# Nanobody replacements against the E9imm peptide

The target was the E9imm peptide from Actinomycetes.

Target sequence: MGAVEMTRAEAVALVQRIMEADYASDDEVDGWLDRLDRALACPSGYVSDLIFWPPERELSADEVVGQALAYRPIAL

Starting nanobody, numbered sequentially rather than by an antibody scheme: EVQLVESGGGLVQAGGSLRLSCAASGSFSRIYVMGWYRQAPGKQRVVVASINDYGTARYSNSVKGRFTISRDNAKNTVYLQMNSLKPEDTAVYYCWLRVLSLRDYWGQGTQVTVSS

Predicted structure:
Amino acid sequence: MGAVEMTRAEAVALVQRIMEADYASDDEVDGWLDRLDRALACPSGYVSDLIFWPPERELSADEVVGQALAYRPIAL
Amino acid sequence: EVQLVESGGGLVQAGGSLRLSCAASGSFSRIYVMGWYRQAPGKQRVVVASINDYGTARYSNSVKGRFTISRDNAKNTVYLQMNSLKPEDTAVYYCWLRVLSLRDYWGQGTQVTVSS
Repeated sequence: MGAVEMTRAEAVALVQRIMEADYASDDEVDGWLDRLDRALACPSGYVSDLIFWPPERELSADEVVGQALAYRPIAL
Repeated sequence: EVQLVESGGGLVQAGGSLRLSCAASGSFSRIYVMGWYRQAPGKQRVVVASINDYGTARYSNSVKGRFTISRDNAKNTVYLQMNSLKPEDTAVYYCWLRVLSLRDYWGQGTQVTVSS
């Protein structure tokens, strides 16, 4: 696996596409969710939980990416 | 196009147990999260328990230690094992699920009545 390269803006755009169901298949969105977890240095399923299973309220795409990035600074 | 079929509700004495089941059928995007909500008379519908595609479960504080949620992904079925039931658990219990296209589906509800 090479370096995972995705800017914050690219991540937000990809989450927005997921939220709008702008994809051809479940396999495609699975690939995008996996890429987001890797690019944002999150455990498998972390971004998916923020999108589909938020603990308090629905999040915007920007909020999802912001919370995912906050996970990274906590890991020592 | 999605049908949710709940079963397992009924009348039980306090301290007893019930097991709810909810099977999803039809044509739909893959299910990410499944769960149970309940609505007591005169109250709003509130989450009881839910479980994601990875098997991580969440419980309301009122049911922790007494209720167990599980799912069988091959059958698209979610279960709620309810032990040590109390009269306060009396409610209509609703199955709920969310698919990858962010659509929610709800069951018709099943009555659970716990008598003292």

All structures and outcomes here were predicted computationally, and none was checked by experiment.

## CDR1, CDR2 and the target's W53

The first mutant was V33M+S50I. Both original binder residues lay against target W53, and S50 also hydrogen bonded to it. The variant was predicted to bind far worse than the starting design, which remained the running best. No reliable binding pose emerged, though the two larger side chains may have crowded the tryptophan.

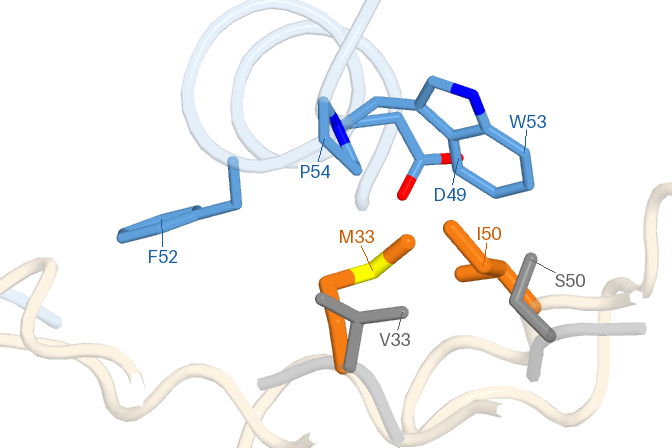
V33M+S50I near target D49, F52, W53 and P54, with old side chains in gray, new ones in orange and target residues in blue. Only one of the repeated predictions is pictured each time, with dashes for its possible hydrogen bonds; the discussion ignores those that don't recur across predictions.

Next came S29N+Y32L+R58K. Binder S29 had hydrogen bonded to target D26, Y32 had touched target S48, D49 and F52, and R58 had rested on target W53 and P55 while bonding to the W53 backbone. When introduced into this binder, the replacements severely impaired predicted binding. The complex could not be modelled confidently, and no single replacement could be blamed.

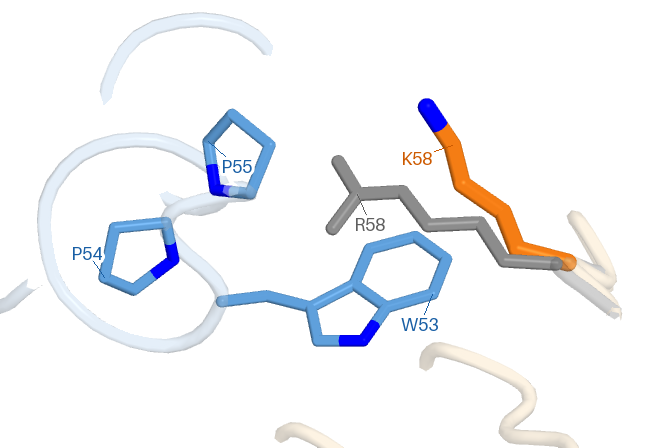
R58K, overlaid on the earlier design's pose, beside target W53, P54 and P55.

Y32N+T56V+A57F changed the same tyrosine, along with binder T56, which lay against target W53, and A57, which only grazed it. Set against the running best, the computed affinity came out far behind. N32 hydrogen bonded to target S48 and still touched F52, while V56 and F57 made much the same contacts as before. The hydrogen bonds from binder position 32 to target D49 and from binder S29 to target D26 disappeared, but the contacts did not clearly explain so large a drop.

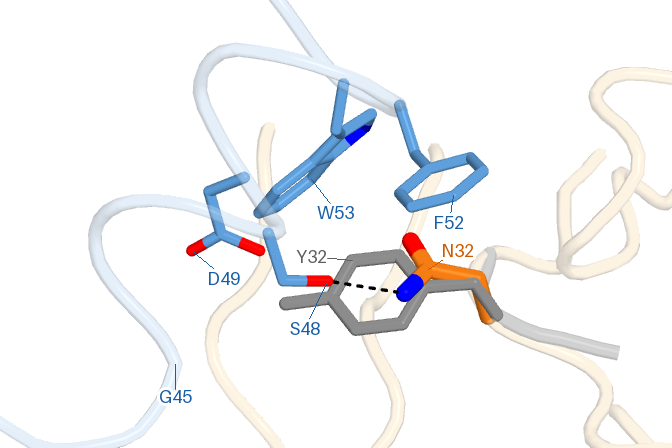
Y32N among target G45, S48, D49, F52 and W53.

S50E+Y54L+R58S replaced two binder partners of target W53, plus Y54, which had covered target S44 and G45 and bonded to the G45 backbone. The predicted affinity trailed that of the running best by a wide margin, and the pose was uncertain. Disturbing both hydrogen bonds to W53 at once was a plausible cause.

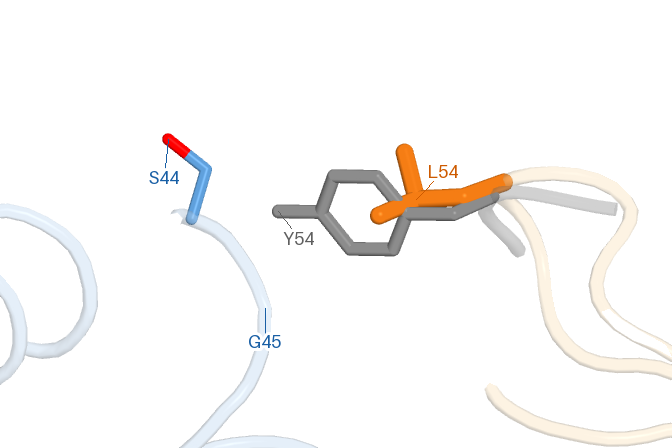
Y54L, overlaid on the earlier design's pose, next to target S44 and G45.

## CDR3 and the target's M19

The next mutant was L102M, at a binder leucine that sat against target M19 and F52. Relative to the running best, the modelled affinity was raised, and L102M was carried forward. The methionine touched the same two residues. Its longer, unbranched side chain may have adapted better to this hydrophobic patch.

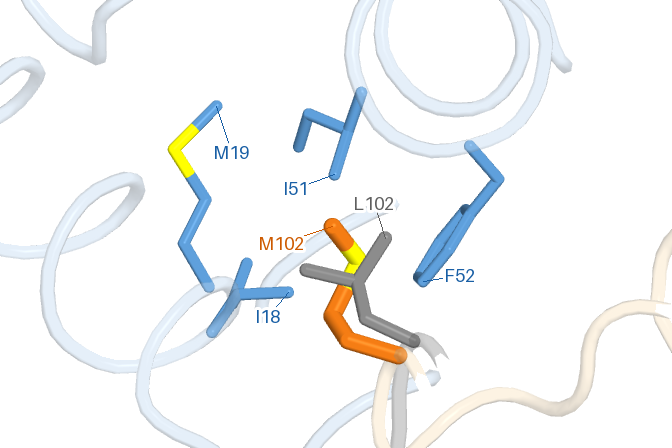
L102M beside target I18, M19, I51 and F52.

## The target's surface from S44 to P55

In Y32K+R58Y, the outgoing binder tyrosine had contacted target S48, D49 and F52, and the arginine had held target W53 and P55. With this pair, the binder was expected to bind less tightly. K32 hydrogen bonded to target S48 and lay against F52. Y58 kept W53 and P55 as neighbours and bonded to target E56, but lost the bond to the W53 backbone, which may have mattered more. Elsewhere, binder M102 reached target I51 and binder Y54 left target S44.

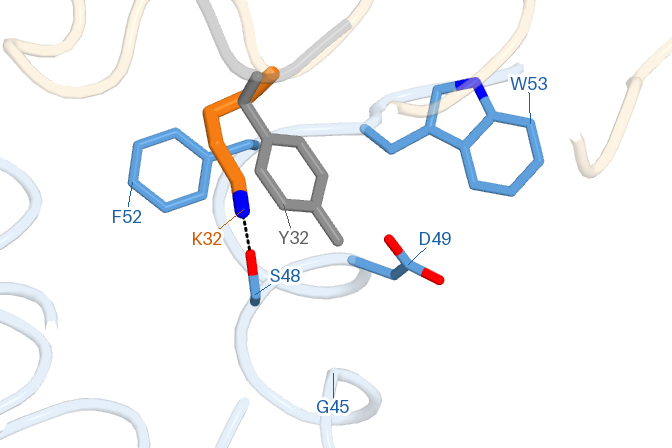
Y32K with target G45, S48, D49, F52 and W53.

Y32K+Y54R paired the same lysine with a replacement of binder Y54, which had rested on target S44 and G45. This variant probably bound better, according to the prediction, and became the running best. K32 again met target S48 and F52, R54 touched target G45 and formed a salt bridge with D49, and binder V33 gained contact with target F52. Trading two bulky rings for flexible side chains may have let the loops settle better on this acidic target. The result also cast suspicion on R58Y in the previous mutant.

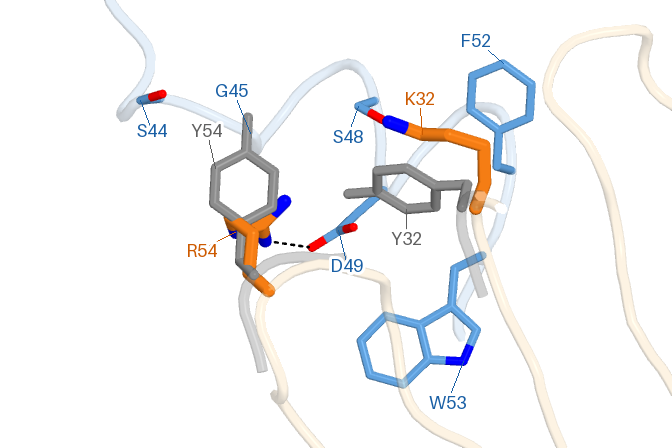
Y32K+Y54R facing target S44, G45, S48, D49, F52 and W53.

V99P altered a CDR3 residue that only brushed target F52. When introduced into this binder, it had essentially no effect on predicted binding and was not kept. Proline made equally little contact, and the loop apparently tolerated its restricted backbone.

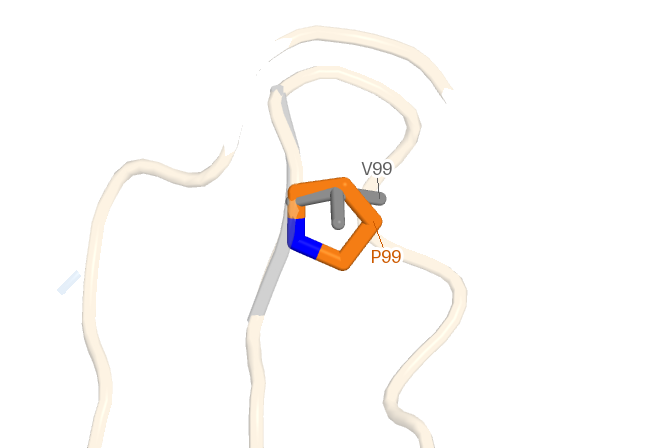
V99P, with no target residue close enough to be drawn.

S50Y replaced the small binder serine that hydrogen bonded to target W53. Its computed affinity, set against the running best, came out far behind. The tyrosine lay against target P54 instead, and binder R58 lost both its bond to the W53 backbone and its contact with target P55. A large ring here seemed to dislodge its neighbour, consistent with the earlier mutants that enlarged position 50.

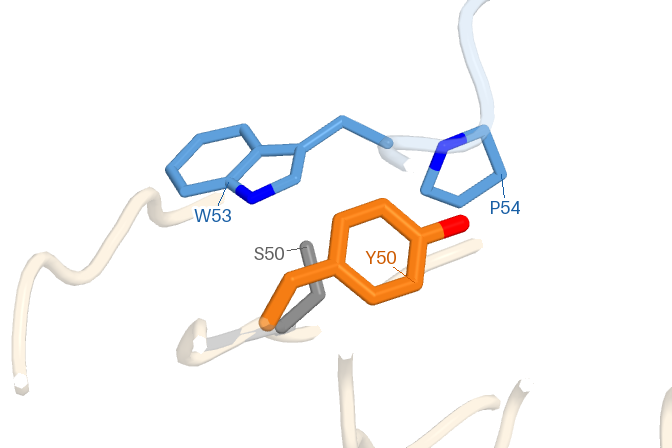
S50Y next to target W53 and P54.

## The target's surface from M19 to D30

In R30F+L100P, binder R30 had formed a salt bridge with target D30 and a backbone hydrogen bond to D26. Binder L100 had nestled against target D26, V29 and F52, with its backbone bonded to Y23. The predicted affinity conferred by the pair trailed that of the running best. F30 hardly reached D26, while P100 kept Y23 and D26 but lost V29 and F52. Either the missing charge pair or the reduced hydrophobic contact could have been responsible.

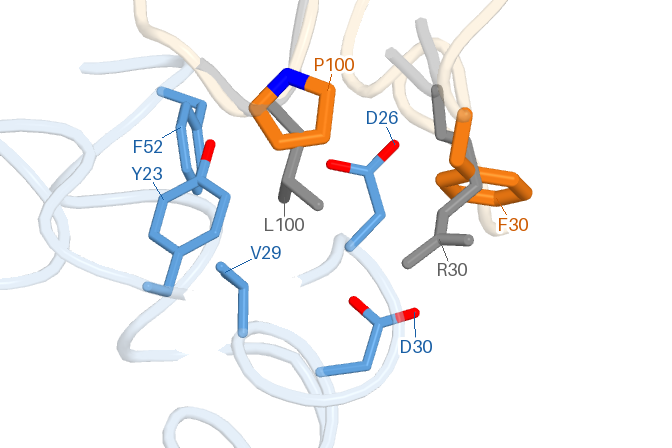
R30F+L100P near target Y23, D26, V29, D30 and F52.

Then came R58L+M102E. Binder R58 had engaged target W53 and P55, and M102 had lain on target M19, I51 and F52. Relative to the running best, the modelled affinity was sharply lowered. L58 still touched W53 but lost P55 and the backbone bond, which a leucine side chain cannot make. E102 lost target I51 and put a carboxylate against M19 and F52. Stripping water from a charge without giving it a partner is costly, so both replacements may have hurt.

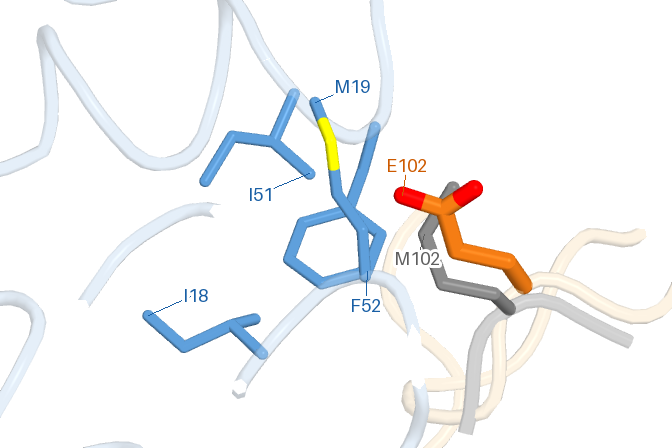
M102E beside target I18, M19, I51 and F52.

In F28I+L100I+D104Q, only binder L100 had made steady contacts, with target Y23, D26, V29 and F52. With these replacements, the binder was expected to bind more tightly, and all three joined the running best. I100 kept D26, V29 and F52, though not the backbone bond to Y23. Binder R30 settled against target D26 and D30, and binder R54 gained a bond to the backbone of target G45. A subtle repositioning of the loops seemed likely, but the gain could not be assigned to one replacement.

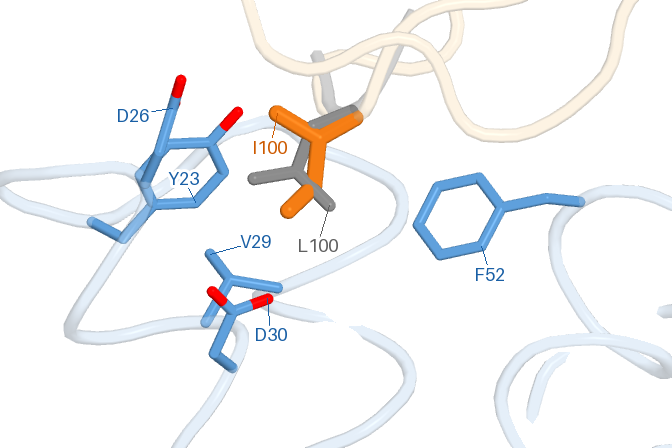
L100I among target Y23, D26, V29, D30 and F52.

## Polar contacts around the target's F52

In S29G+K32R+I51F, binder S29 and I51 had only skimmed target D26 and W53, respectively, whereas K32 had bonded to target S48 and touched F52. The variant was predicted to bind worse. R32 stayed on F52 but exchanged the S48 bond for a salt bridge with target D30, while G29 and F51 remained marginal. Binder R30 no longer lay snugly against D30, and binder I100 lost target F52. The new salt bridge may have come at the expense of neighbouring contacts.

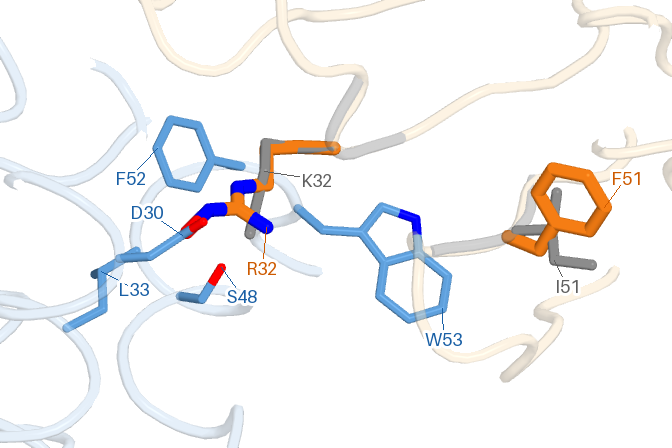
K32R+I51F with target D30, L33, S48, F52 and W53.

K32Y+R54Y restored the starting tyrosines in place of the lysine on target S48 and F52 and the arginine on target G45 and D49. When introduced into this binder, the pair impaired predicted binding. Y32 touched target S48, D49 and F52 and bonded to D49, Y54 covered target S44 and G45, and both bonded to the G45 backbone. However, binder V33 lost target F52, and binder R30 no longer rested on target D26. The rings made plenty of local contacts but perhaps worsened the overall fit.

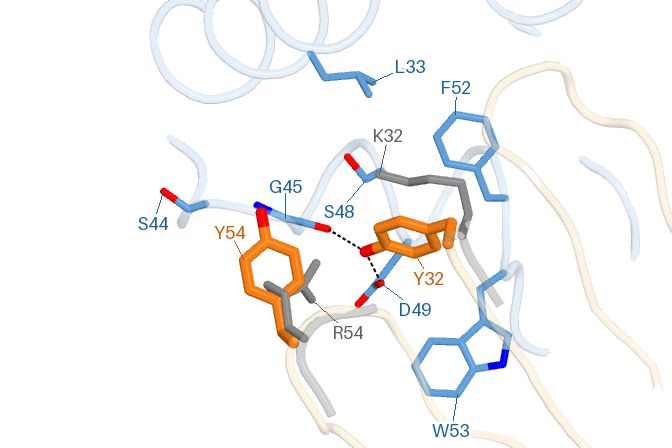
K32Y+R54Y near target S44, G45, S48, D49 and F52.

R98E reversed the charge of a binder residue that lay on target F52, bonded to its backbone and formed a salt bridge with target E58. Set against the running best, its computed affinity came out far behind, with no dependable pose. A glutamate side chain could not donate that hydrogen bond and would probably repel E58.

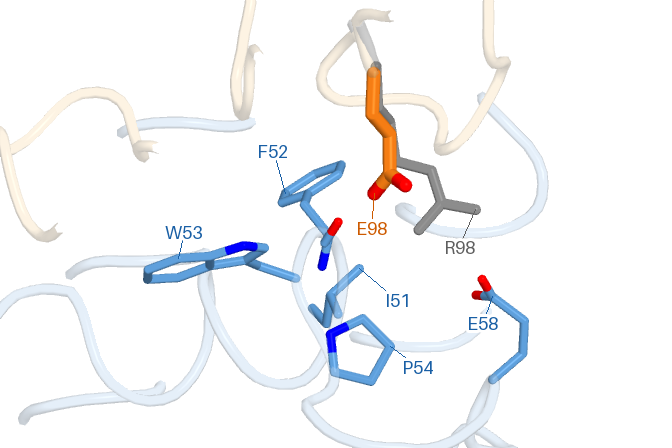
R98E, overlaid on the earlier design's pose, near target I51, F52, W53, P54 and E58.

R54N replaced the binder arginine that bonded to the backbone of target G45 and paired with target D49. The predicted affinity roughly equalled that of the running best, so R54 stayed. N54 only grazed G45, and binder R30 lay less closely against target D30. The D49 salt bridge thus seemed dispensable, suggesting that the gain from Y32K+Y54R owed more to K32 or to removing the tyrosines.

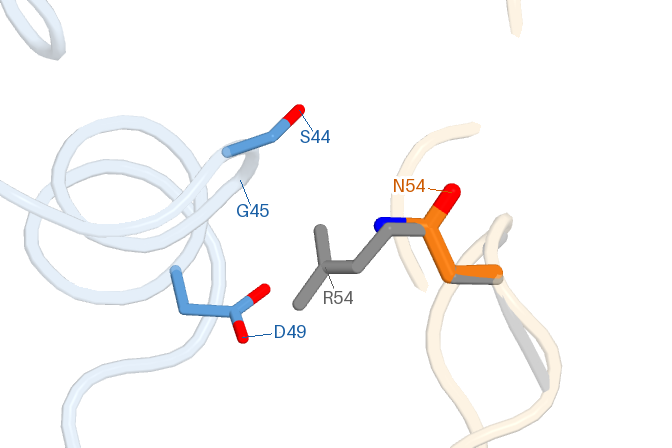
R54N beside target S44, G45 and D49.

## The whole interface

The best design carried F28I+Y32K+Y54R+L100I+L102M+D104Q. It was predicted to bind far better than the start, with a confidently modelled interface.

Final sequence: EVQLVESGGGLVQAGGSLRLSCAASGSISRIKVMGWYRQAPGKQRVVVASINDRGTARYSNSVKGRFTISRDNAKNTVYLQMNSLKPEDTAVYYCWLRVISMRQYWGQGTQVTVSS

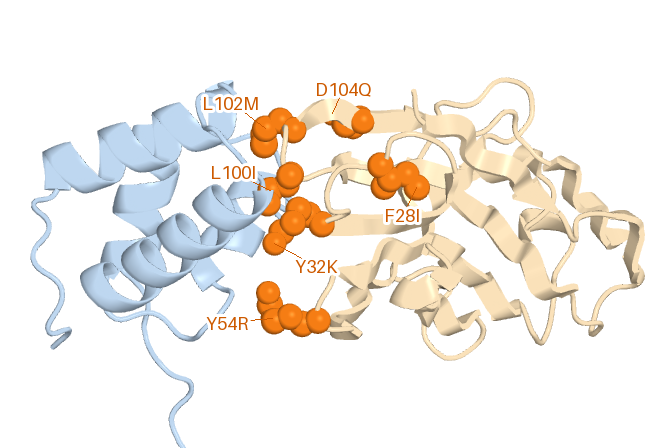
The final complex, with the target in pale blue, the binder in pale orange and side chains that differ from the start as orange spheres.

The predictions favored a binder that surrounded target F52 and W53. Binder V33, S50, N52, T56 and R58 enclosed the tryptophan, with a small serine preferred at 50. Arginine also appeared preferable at 58, although it was never replaced alone. Around F52, the favored binder residues were arginine at 98, reaching target E58, an aliphatic side chain at 100, and methionine over leucine at 102.

At the polar edge, the best-predicted binders kept R30 facing target D26 and D30 and had lysine at 32, while position 54 accepted arginine or asparagine. The clearest things to avoid were bulk at binder position 50, negative charge at 98 and the tyrosine pair at 32 and 54. Phenylalanine at 30, arginine at 32, proline at 100 and glutamate at 102 also looked unfavorable, but each was tried only alongside other replacements.